The target is a pyridoxamine 5'-phosphate oxidase N-terminal domain-containing protein from the Microgenomates group.

Target sequence: MTDTKDLQTSSDNKVTMAELKEVVLDTLRDGIVVNIATTRDNQPWVAAMIYVYDQDFNLYWLTRETTRHSEEIADNPKVAANITAVQENGKARQLQITGEAHLCEDQEISVQIEEKYHERHKEFKNKTLEELAVEVKRYKLYKLETDKIFVTHEALWGHERLEYTP

Starting nanobody, numbered sequentially along its chain: QVQLQESGGGLVQPGGSLRLSCAASGSLALYYLAGWYRQPPGKQREWVATIITKGDTAYADSVKGRFAISRDNAKNTVYLQMNDLKPEDTAVYYCNAASFNAESWGQGTQVTVSS

This is the structural model for those sequences.
């Protein structure tokens, strides 16, 4: 269903919520790496991970529980995320995301996300099933439950950040 | 986590066949990977075969062409058909089911290939 609520930019252009949603989905599809910001003792940290996403705009990544970002998430689940996709003309689309990150303990979601990882990675460097069988046992799946998304689309509305709440 | 129980092991002559079954106590569809490992006498456990939810398979070089893995998620069972068995296939065979946040192992079933 198309959102009817309009958004007004500083350049006086209107963007519907449906159009904004499509930009969010296109940017998620085109992005490869998410930068996740975590914090401990008022000190921010940032780590880059390859991600997948779901229909509710949640993000998922694989990492070891012993990494600094994973330990910080265990202490404080509030995180921020950034995804950037650069078009051929050099103009960027960006998502800045707030939410809470946790280990993903839902096995139905885990299987679906494992399938999405296999699909997204085939174009860069395919792992054999032998390699995958070893690696799946060493990593944990994390989920960012998305709260708010701020969207920049240089080609359409410059550097203004438009808020999309899923 | 599901509980896994292997069956179908035993004593067989060289060139013979066995079919191992691994029954899961719950939904095997919740595990992206299922597989078989084996531990020969006096050696470390080694990978034998893997099957993923959509049916793709992979095998260790030592068993390619002789072993076939399959899974039946409706019956929550993983199978290993072992043909043209050789003395070096003698081992305890372990069933494994795995996803990113869960792993389960069976207790093992002995396969002995001997004259």
């Amino acid at each position: 269903m198309t959102d009817t609520k309009d958004l007004q930019t500083s350049s006086d252009n209107k963007v519907t919520m449906a159009e904004l949603k499509e930009v969010v989905l296109d940017t998620l599809r085109d992005g490869i790496v998410v930068n996740i910001a975590t914090t401990r003792d008022n000190q921010p940290w940032v780590a880059a991970m390859i991600y997948v996403y779901d229909q509710d705009f949640n993000l998922y990544w694989l990492t070891r529980e012993t990494t600094r970002h994973s330990e910080e998430i265990a202490d404080n689940p509030k995180v921020a995320a950034n995804i950037t996709a650069v078009q051929e003309n050099g103009k960027a689309r960006q998502l800045q995301i707030t939410g809470e990150a946790h280990l993903c303990e839902d096995q139905e979601i885990s299987v679906q996300i494992e399938e999405k990882y296999h699909e997204r990675h085939k174009e860069f460097k395919n792992k054999t099933l032998e390699e995958l069988a070893v690696e799946v046992k060493r990593y944990k799946l994390y989920k960012l439950e998305t709260d708010k998304i701020f969207v920049t689309h240089e080609a359409l509305w410059g550097h203004e950040r438009l808020e999309y709440t899923p | 986590q599901v509980q896994l129980q292997e069956s179908g092991g035993g004593l067989v002559q060289p060139g013979g066949s066995l079919r191992l079954s691994c029954a899961a106590s719950g939904s095997l569809a919740l595990y992206y990977l299922a597989g078989w490992y084996r531990q020969p006498p006096g050696k470390q456990r080694e990978w034998v075969a893997t099957i993923i939810t959509k049916g793709d398979t992979a095998y260790a070089d030592s068993v390619k062409g002789r072993f076939a893995i399959s899974r039946d998620n409706a019956k929550n069972t993983v199978y290993l058909q072992m043909n043209d068995l050789k003395p070096e296939d003698t081992a305890v065979y372990y069933c494994n089911a795995a996803s990113f946040n869960a792993e389960s192992w069976g207790q093992g079933t002995q396969v002995t290939v001997s004259s």

All structures and outcomes here come from computed predictions of the interface, not from measurements.

## Round 1: N101S

Q: The binder's Asn101, in CDR3, hydrogen-bonds to the backbone of target Cys104 and Leu141. What does N101S do?

A: It scores level with the starting design, which remains the template. Ser101 gives up both bonds and rests against target Glu105, so those bonds appear dispensable.

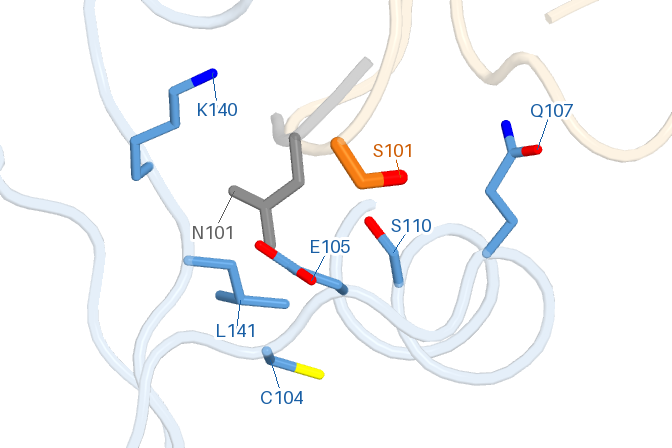
N101S near target Cys104, Glu105 and Leu141, with the old side chain gray, the new one orange and target residues blue. In every panel, a dashed line is a polar contact in that particular model; the discussion ignores those that don't recur across predictions.

## Round 2: E103W

Q: CDR3's Glu103 forms a salt bridge with target Lys137. How does E103W fare?

A: The result is a tie, and the template stays. Trp103 finds no consistent contact, suggesting the salt bridge contributes little.

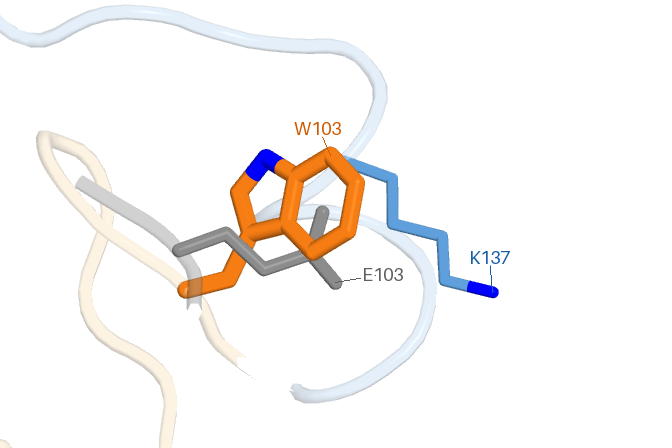
E103W beside target Lys137.

## Round 3: A29D/A102M

Q: Ala29 in CDR1 grazes target Val111, and Ala102 in CDR3 grazes target Gln107. What comes of A29D/A102M?

A: The pair scores about even and is not kept. Asp29 stays marginal, while Met102 meets target Asp106 without evident benefit.

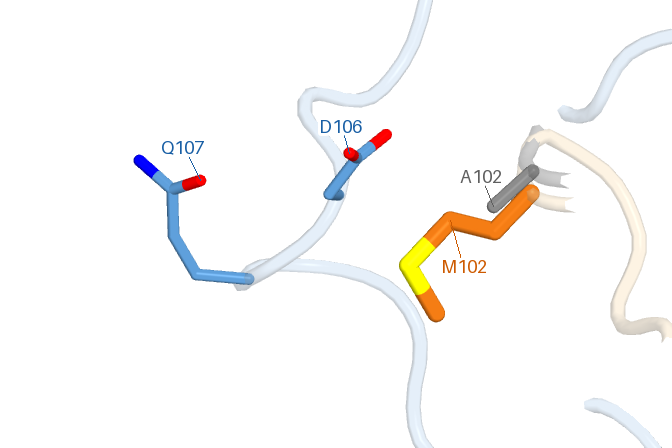
A102M with target Asp106 and Gln107.

## Round 4: L33M

Q: CDR1's Leu33 lies against the target's helical Ala133 and Val136. Does L33M matter?

A: It scores much like the template, which stands. Met33 shifts to target Leu132, apparently trading one hydrophobic contact for another.

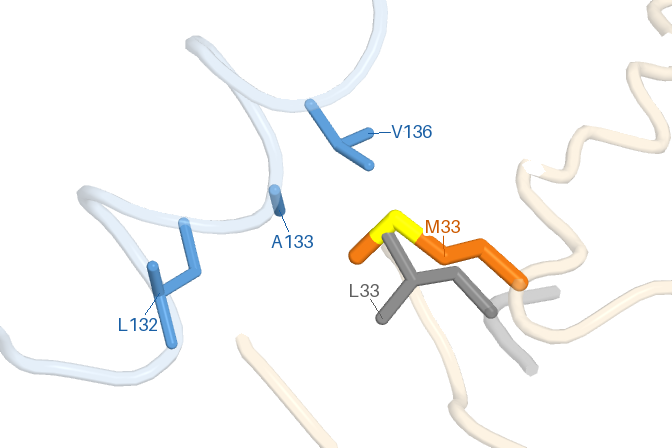
L33M near target Leu132, Ala133 and Val136.

## Round 5: Y31F/N101L

Q: CDR1's Tyr31 brushes target Gln107 and Val111, while the binder's Asn101 bonds to the target backbone. What about Y31F/N101L?

A: This too comes out level and is set aside. Phe31 only skims Val111, and Leu101 lies along target Glu105, Asp106, Gln107 and Ser110. Packing may offset the lost hydrogen bonds.

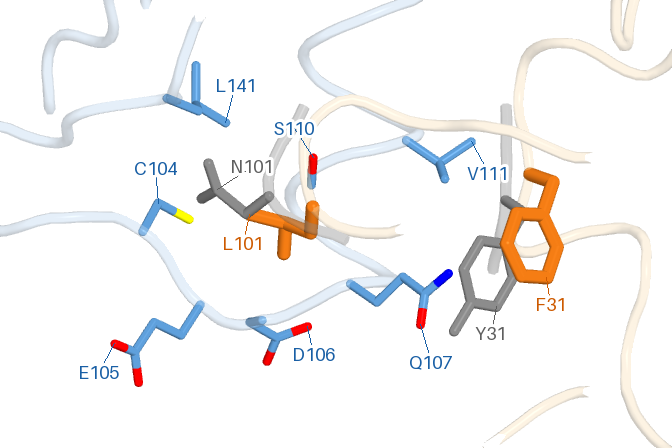
Y31F/N101L with target Cys104 through Gln107, Ser110 and Val111.

## Round 6: Y31N

Q: The binder's Tyr31 has only glancing contact with target Gln107 and Val111. What follows from Y31N?

A: It scores on a par with the unchanged template. Asn31 is equally peripheral, which probably explains why the ring is expendable.

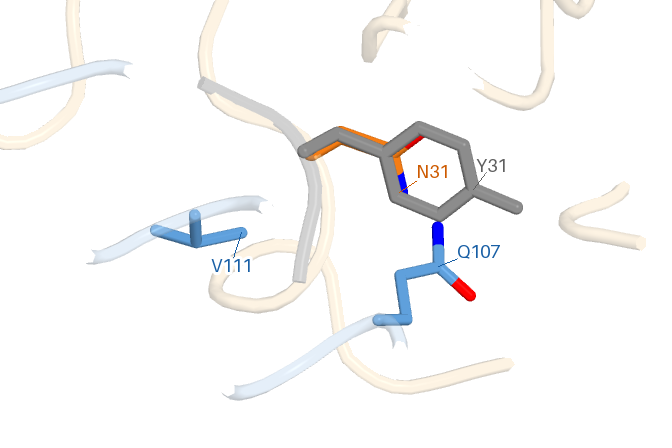
Y31N beside target Gln107 and Val111.

## Round 7: A29Y/F100R

Q: The binder's Ala29 hardly reaches target Val111. CDR3's Phe100 sits against target Leu62, Glu114, Val136 and Leu141, and its backbone bonds to Glu114. How does A29Y/F100R compare?

A: It scores above the template and replaces it. Tyr29 touches and hydrogen-bonds to target Glu108. Arg100 keeps the ring's packing partners, forms a salt bridge with Glu114 and bonds to the backbone of target Glu135 and Tyr139. Its own backbone bonds to target Lys140.

Arginine's nonpolar stem and charged tip plausibly suit this partly greasy, partly acidic site, though this round cannot divide the credit.

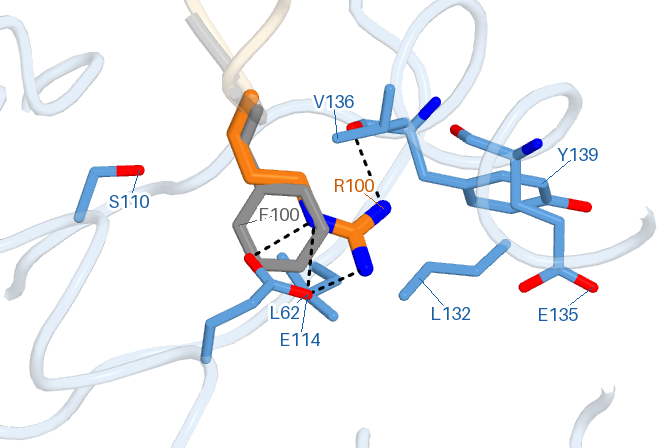
F100R among target Leu62, Glu114, Glu135, Val136 and Tyr139.

## Round 8: K54R/S99N

Q: CDR2's Lys54 just reaches target His118, and CDR3's Ser99 hydrogen-bonds to target Gln107. What does K54R/S99N bring?

A: The pair scores above the template, and both changes carry forward. Arg54 makes a salt bridge with target Glu115 and a hydrogen bond to His118. Asn99 retains the Gln107 bond, and the binder's Asn101 gains one to target Ser110. The added charge pairing may help, but neither change is tested alone.

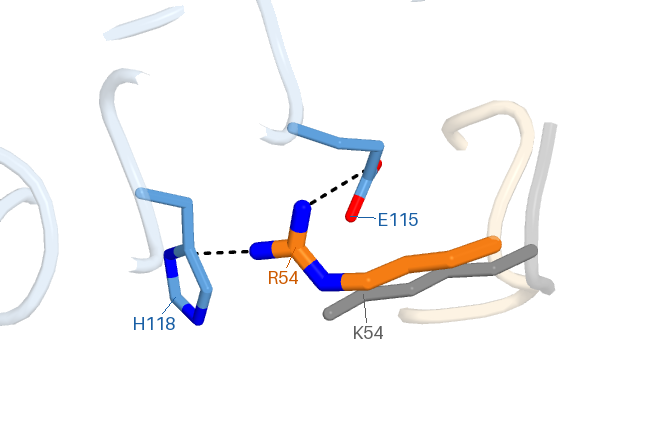
K54R with target Glu115 and His118.

## Round 9: N99F

Q: The binder's Asn99 hydrogen-bonds to target Gln107. What happens with N99F?

A: It scores far below the template and is dropped. Phe99 presses against target Ser110, Val111 and Val136, but the Gln107 bond disappears. Framework residues Tyr37 and Trp47 also lose contacts with target Lys137 and Glu130, respectively. The ring may nudge the whole binder out of position.

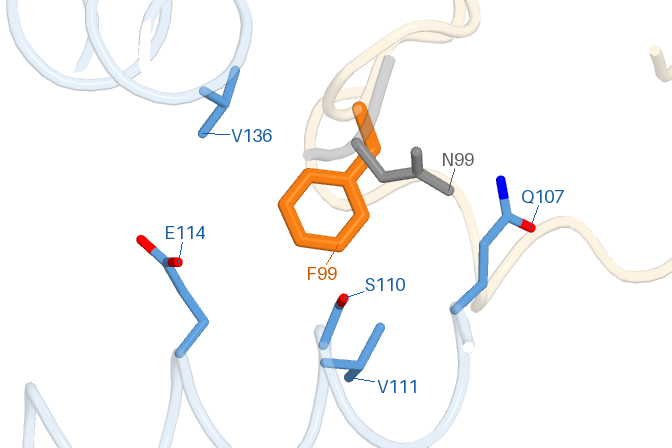
N99F near target Gln107, Ser110, Val111 and Val136.

## Round 10: N99I/N101T

Q: In the binder, Asn99 bonds to target Gln107, and Asn101 to target Ser110 and the Cys104 backbone. Where does N99I/N101T land?

A: It scores below the template, so both asparagines stay. Ile99 touches Gln107 and Ser110, and Thr101 touches target Lys140, without those hydrogen bonds. Since position 101 tolerated earlier changes, losing the polar side chain at 99 is the likelier cause, though unproven.

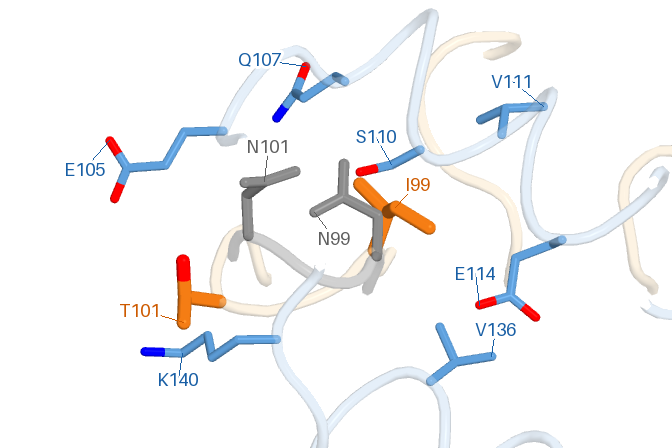
N99I/N101T around target Gln107, Ser110 and Lys140.

## Round 11: R100F

Q: The binder's Arg100 packs against target Leu62 and Val136, pairs with Glu114 and bonds to the target backbone. What is the effect of R100F?

A: The design scores far below the template, which keeps arginine. Phe100 still packs here, but loses the salt bridge and the bonds to target Glu135, Tyr139 and Lys140. The binder's Asn99 also lets go of target Gln107. This lone change shows that arginine matters, probably through its charged, hydrogen-bonding tip.

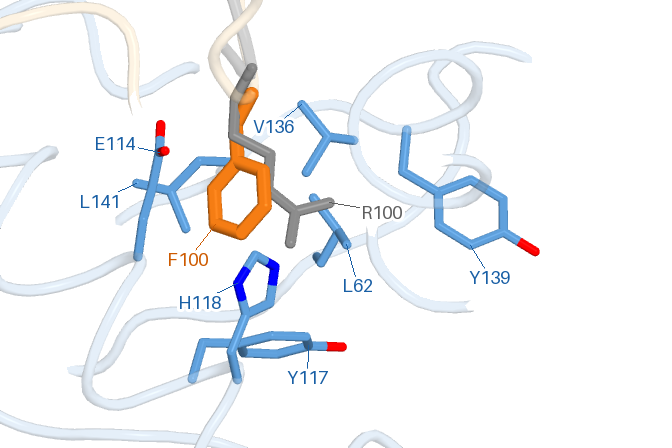
R100F amid target Leu62, Glu114, Val136, Tyr139 and Leu141.

## Round 12: L33Y

Q: The binder's Leu33 rests on target Ala133 and Val136. How does L33Y turn out?

A: It scores above the template and takes its place. Tyr33 keeps both contacts, adds target Leu132 and hydrogen-bonds to target Glu114 and His118. Neighbouring Tyr32 gains a bond to target Glu115, although Tyr37 loses its bond to target Lys137. Tyrosine seems to link two target helices, with its ring on the hydrophobic one and its hydroxyl reaching the polar one, as leucine and methionine cannot.

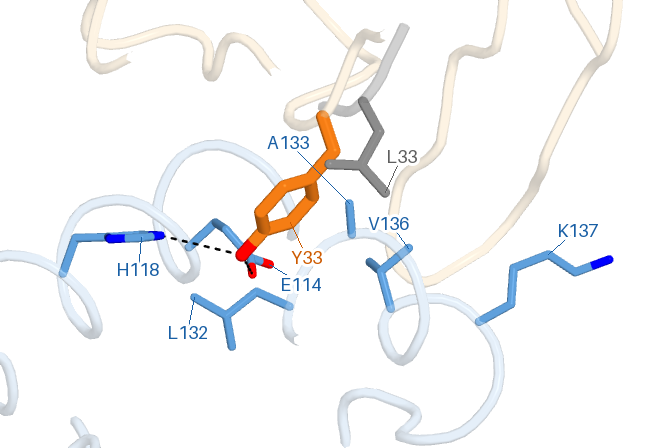
L33Y between target Glu114, His118, Leu132, Ala133 and Val136.

## Round 13: Y29F/I52F

Q: The binder's Tyr29 hydrogen-bonds to target Glu108, and CDR2's Ile52 nestles against target His118 and Leu129. What results from Y29F/I52F?

A: It scores far below the template and is discarded. The prediction settles on no reliable arrangement, so contacts cannot explain the drop. The missing hydroxyl at 29, extra bulk at 52, or both could be responsible.

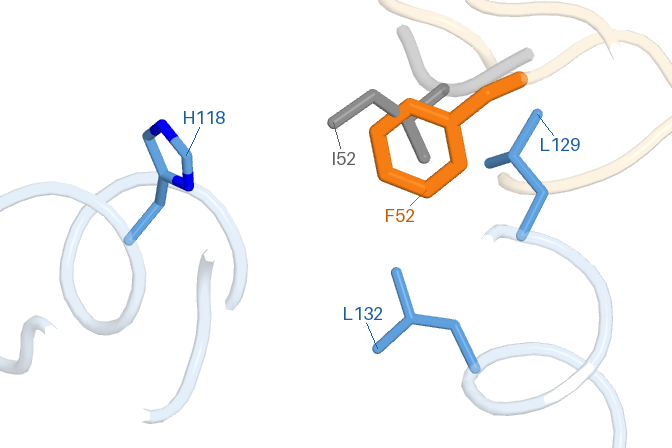
I52F near target His118, Leu129 and Leu132.

## Round 14: A98Y/E103W

Q: In CDR3, Ala98 skims target Val136 and Glu103 leans on target Lys137. How does A98Y/E103W do?

A: The pair scores below the template and is left behind. Tyr98 covers target Ala133 and Val136, and Trp103 touches Lys137. Meanwhile, the binder's Tyr33 loses Ala133 and its Arg100 loses a bond to the Val136 backbone. E103W was neutral on an earlier template, so crowding by Tyr98 is a reasonable guess.

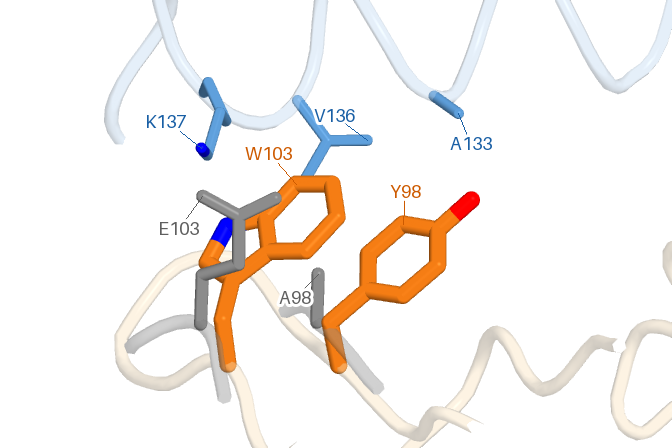
A98Y/E103W with target Ala133, Val136 and Lys137.

## Round 15: Y32F/Y33L

Q: In CDR1, Tyr32 hydrogen-bonds to target Glu115, and Tyr33 to target Glu114 and His118. What does Y32F/Y33L do?

A: It scores far below the template, and both tyrosines remain. Phe32 and Leu33 keep hydrophobic contacts, including target Val136, but those hydrogen bonds vanish, as does the salt bridge from the binder's Arg54 to Glu115. Polar contact with this helix seems important. Round 12 already favors tyrosine at 33, while Y32F is never tested alone.

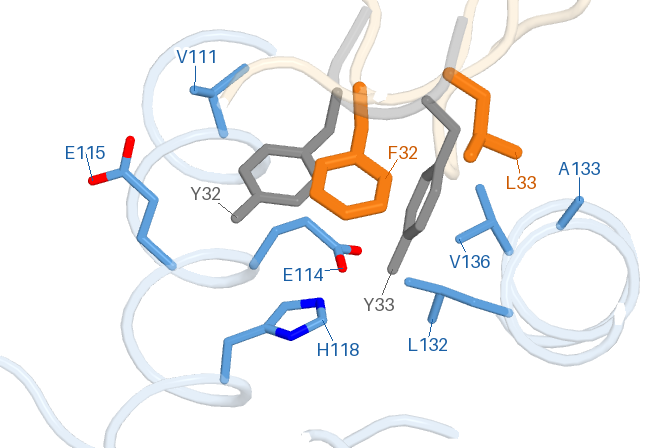
Y32F/Y33L near target Glu114, Glu115, His118 and Val136.

## What the target wants

The best design is the template from round 12, carrying A29Y/L33Y/K54R/S99N/F100R. It scores far above the start, and its predicted interface is moderately confident.

Final sequence: QVQLQESGGGLVQPGGSLRLSCAASGSLYLYYYAGWYRQPPGKQREWVATIITRGDTAYADSVKGRFAISRDNAKNTVYLQMNDLKPEDTAVYYCNAANRNAESWGQGTQVTVSS

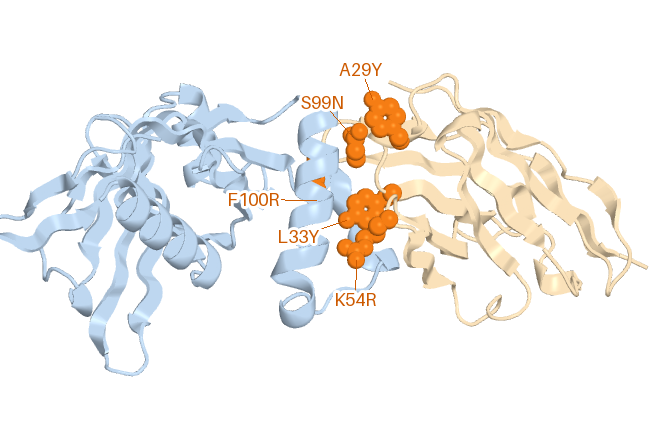
The whole final complex, with the target pale blue, the binder pale orange and side chains that differ from the start as orange spheres.

The predictions favor side chains that combine packing with polar bonds. The clearest cases are the binder's Arg100 and Tyr33, which both join target Glu114 to the hydrophobic surface around Val136. Position 99 does best with a small polar residue that bonds to target Gln107.

Support is less direct for the binder's Tyr29 at target Glu108, its Tyr32 and Arg54 at target Glu115, and its Ile52 at target Leu129, since none is changed alone. Binder positions 31 and 101 to 103 appear more forgiving.

The predictions argue against phenylalanine at binder positions 99 and 100 and, more tentatively, against extra bulk at 52 or 98 and removing the hydroxyls at 29 and 32. Added hydrophobic contact alone brings no predicted gain in these rounds.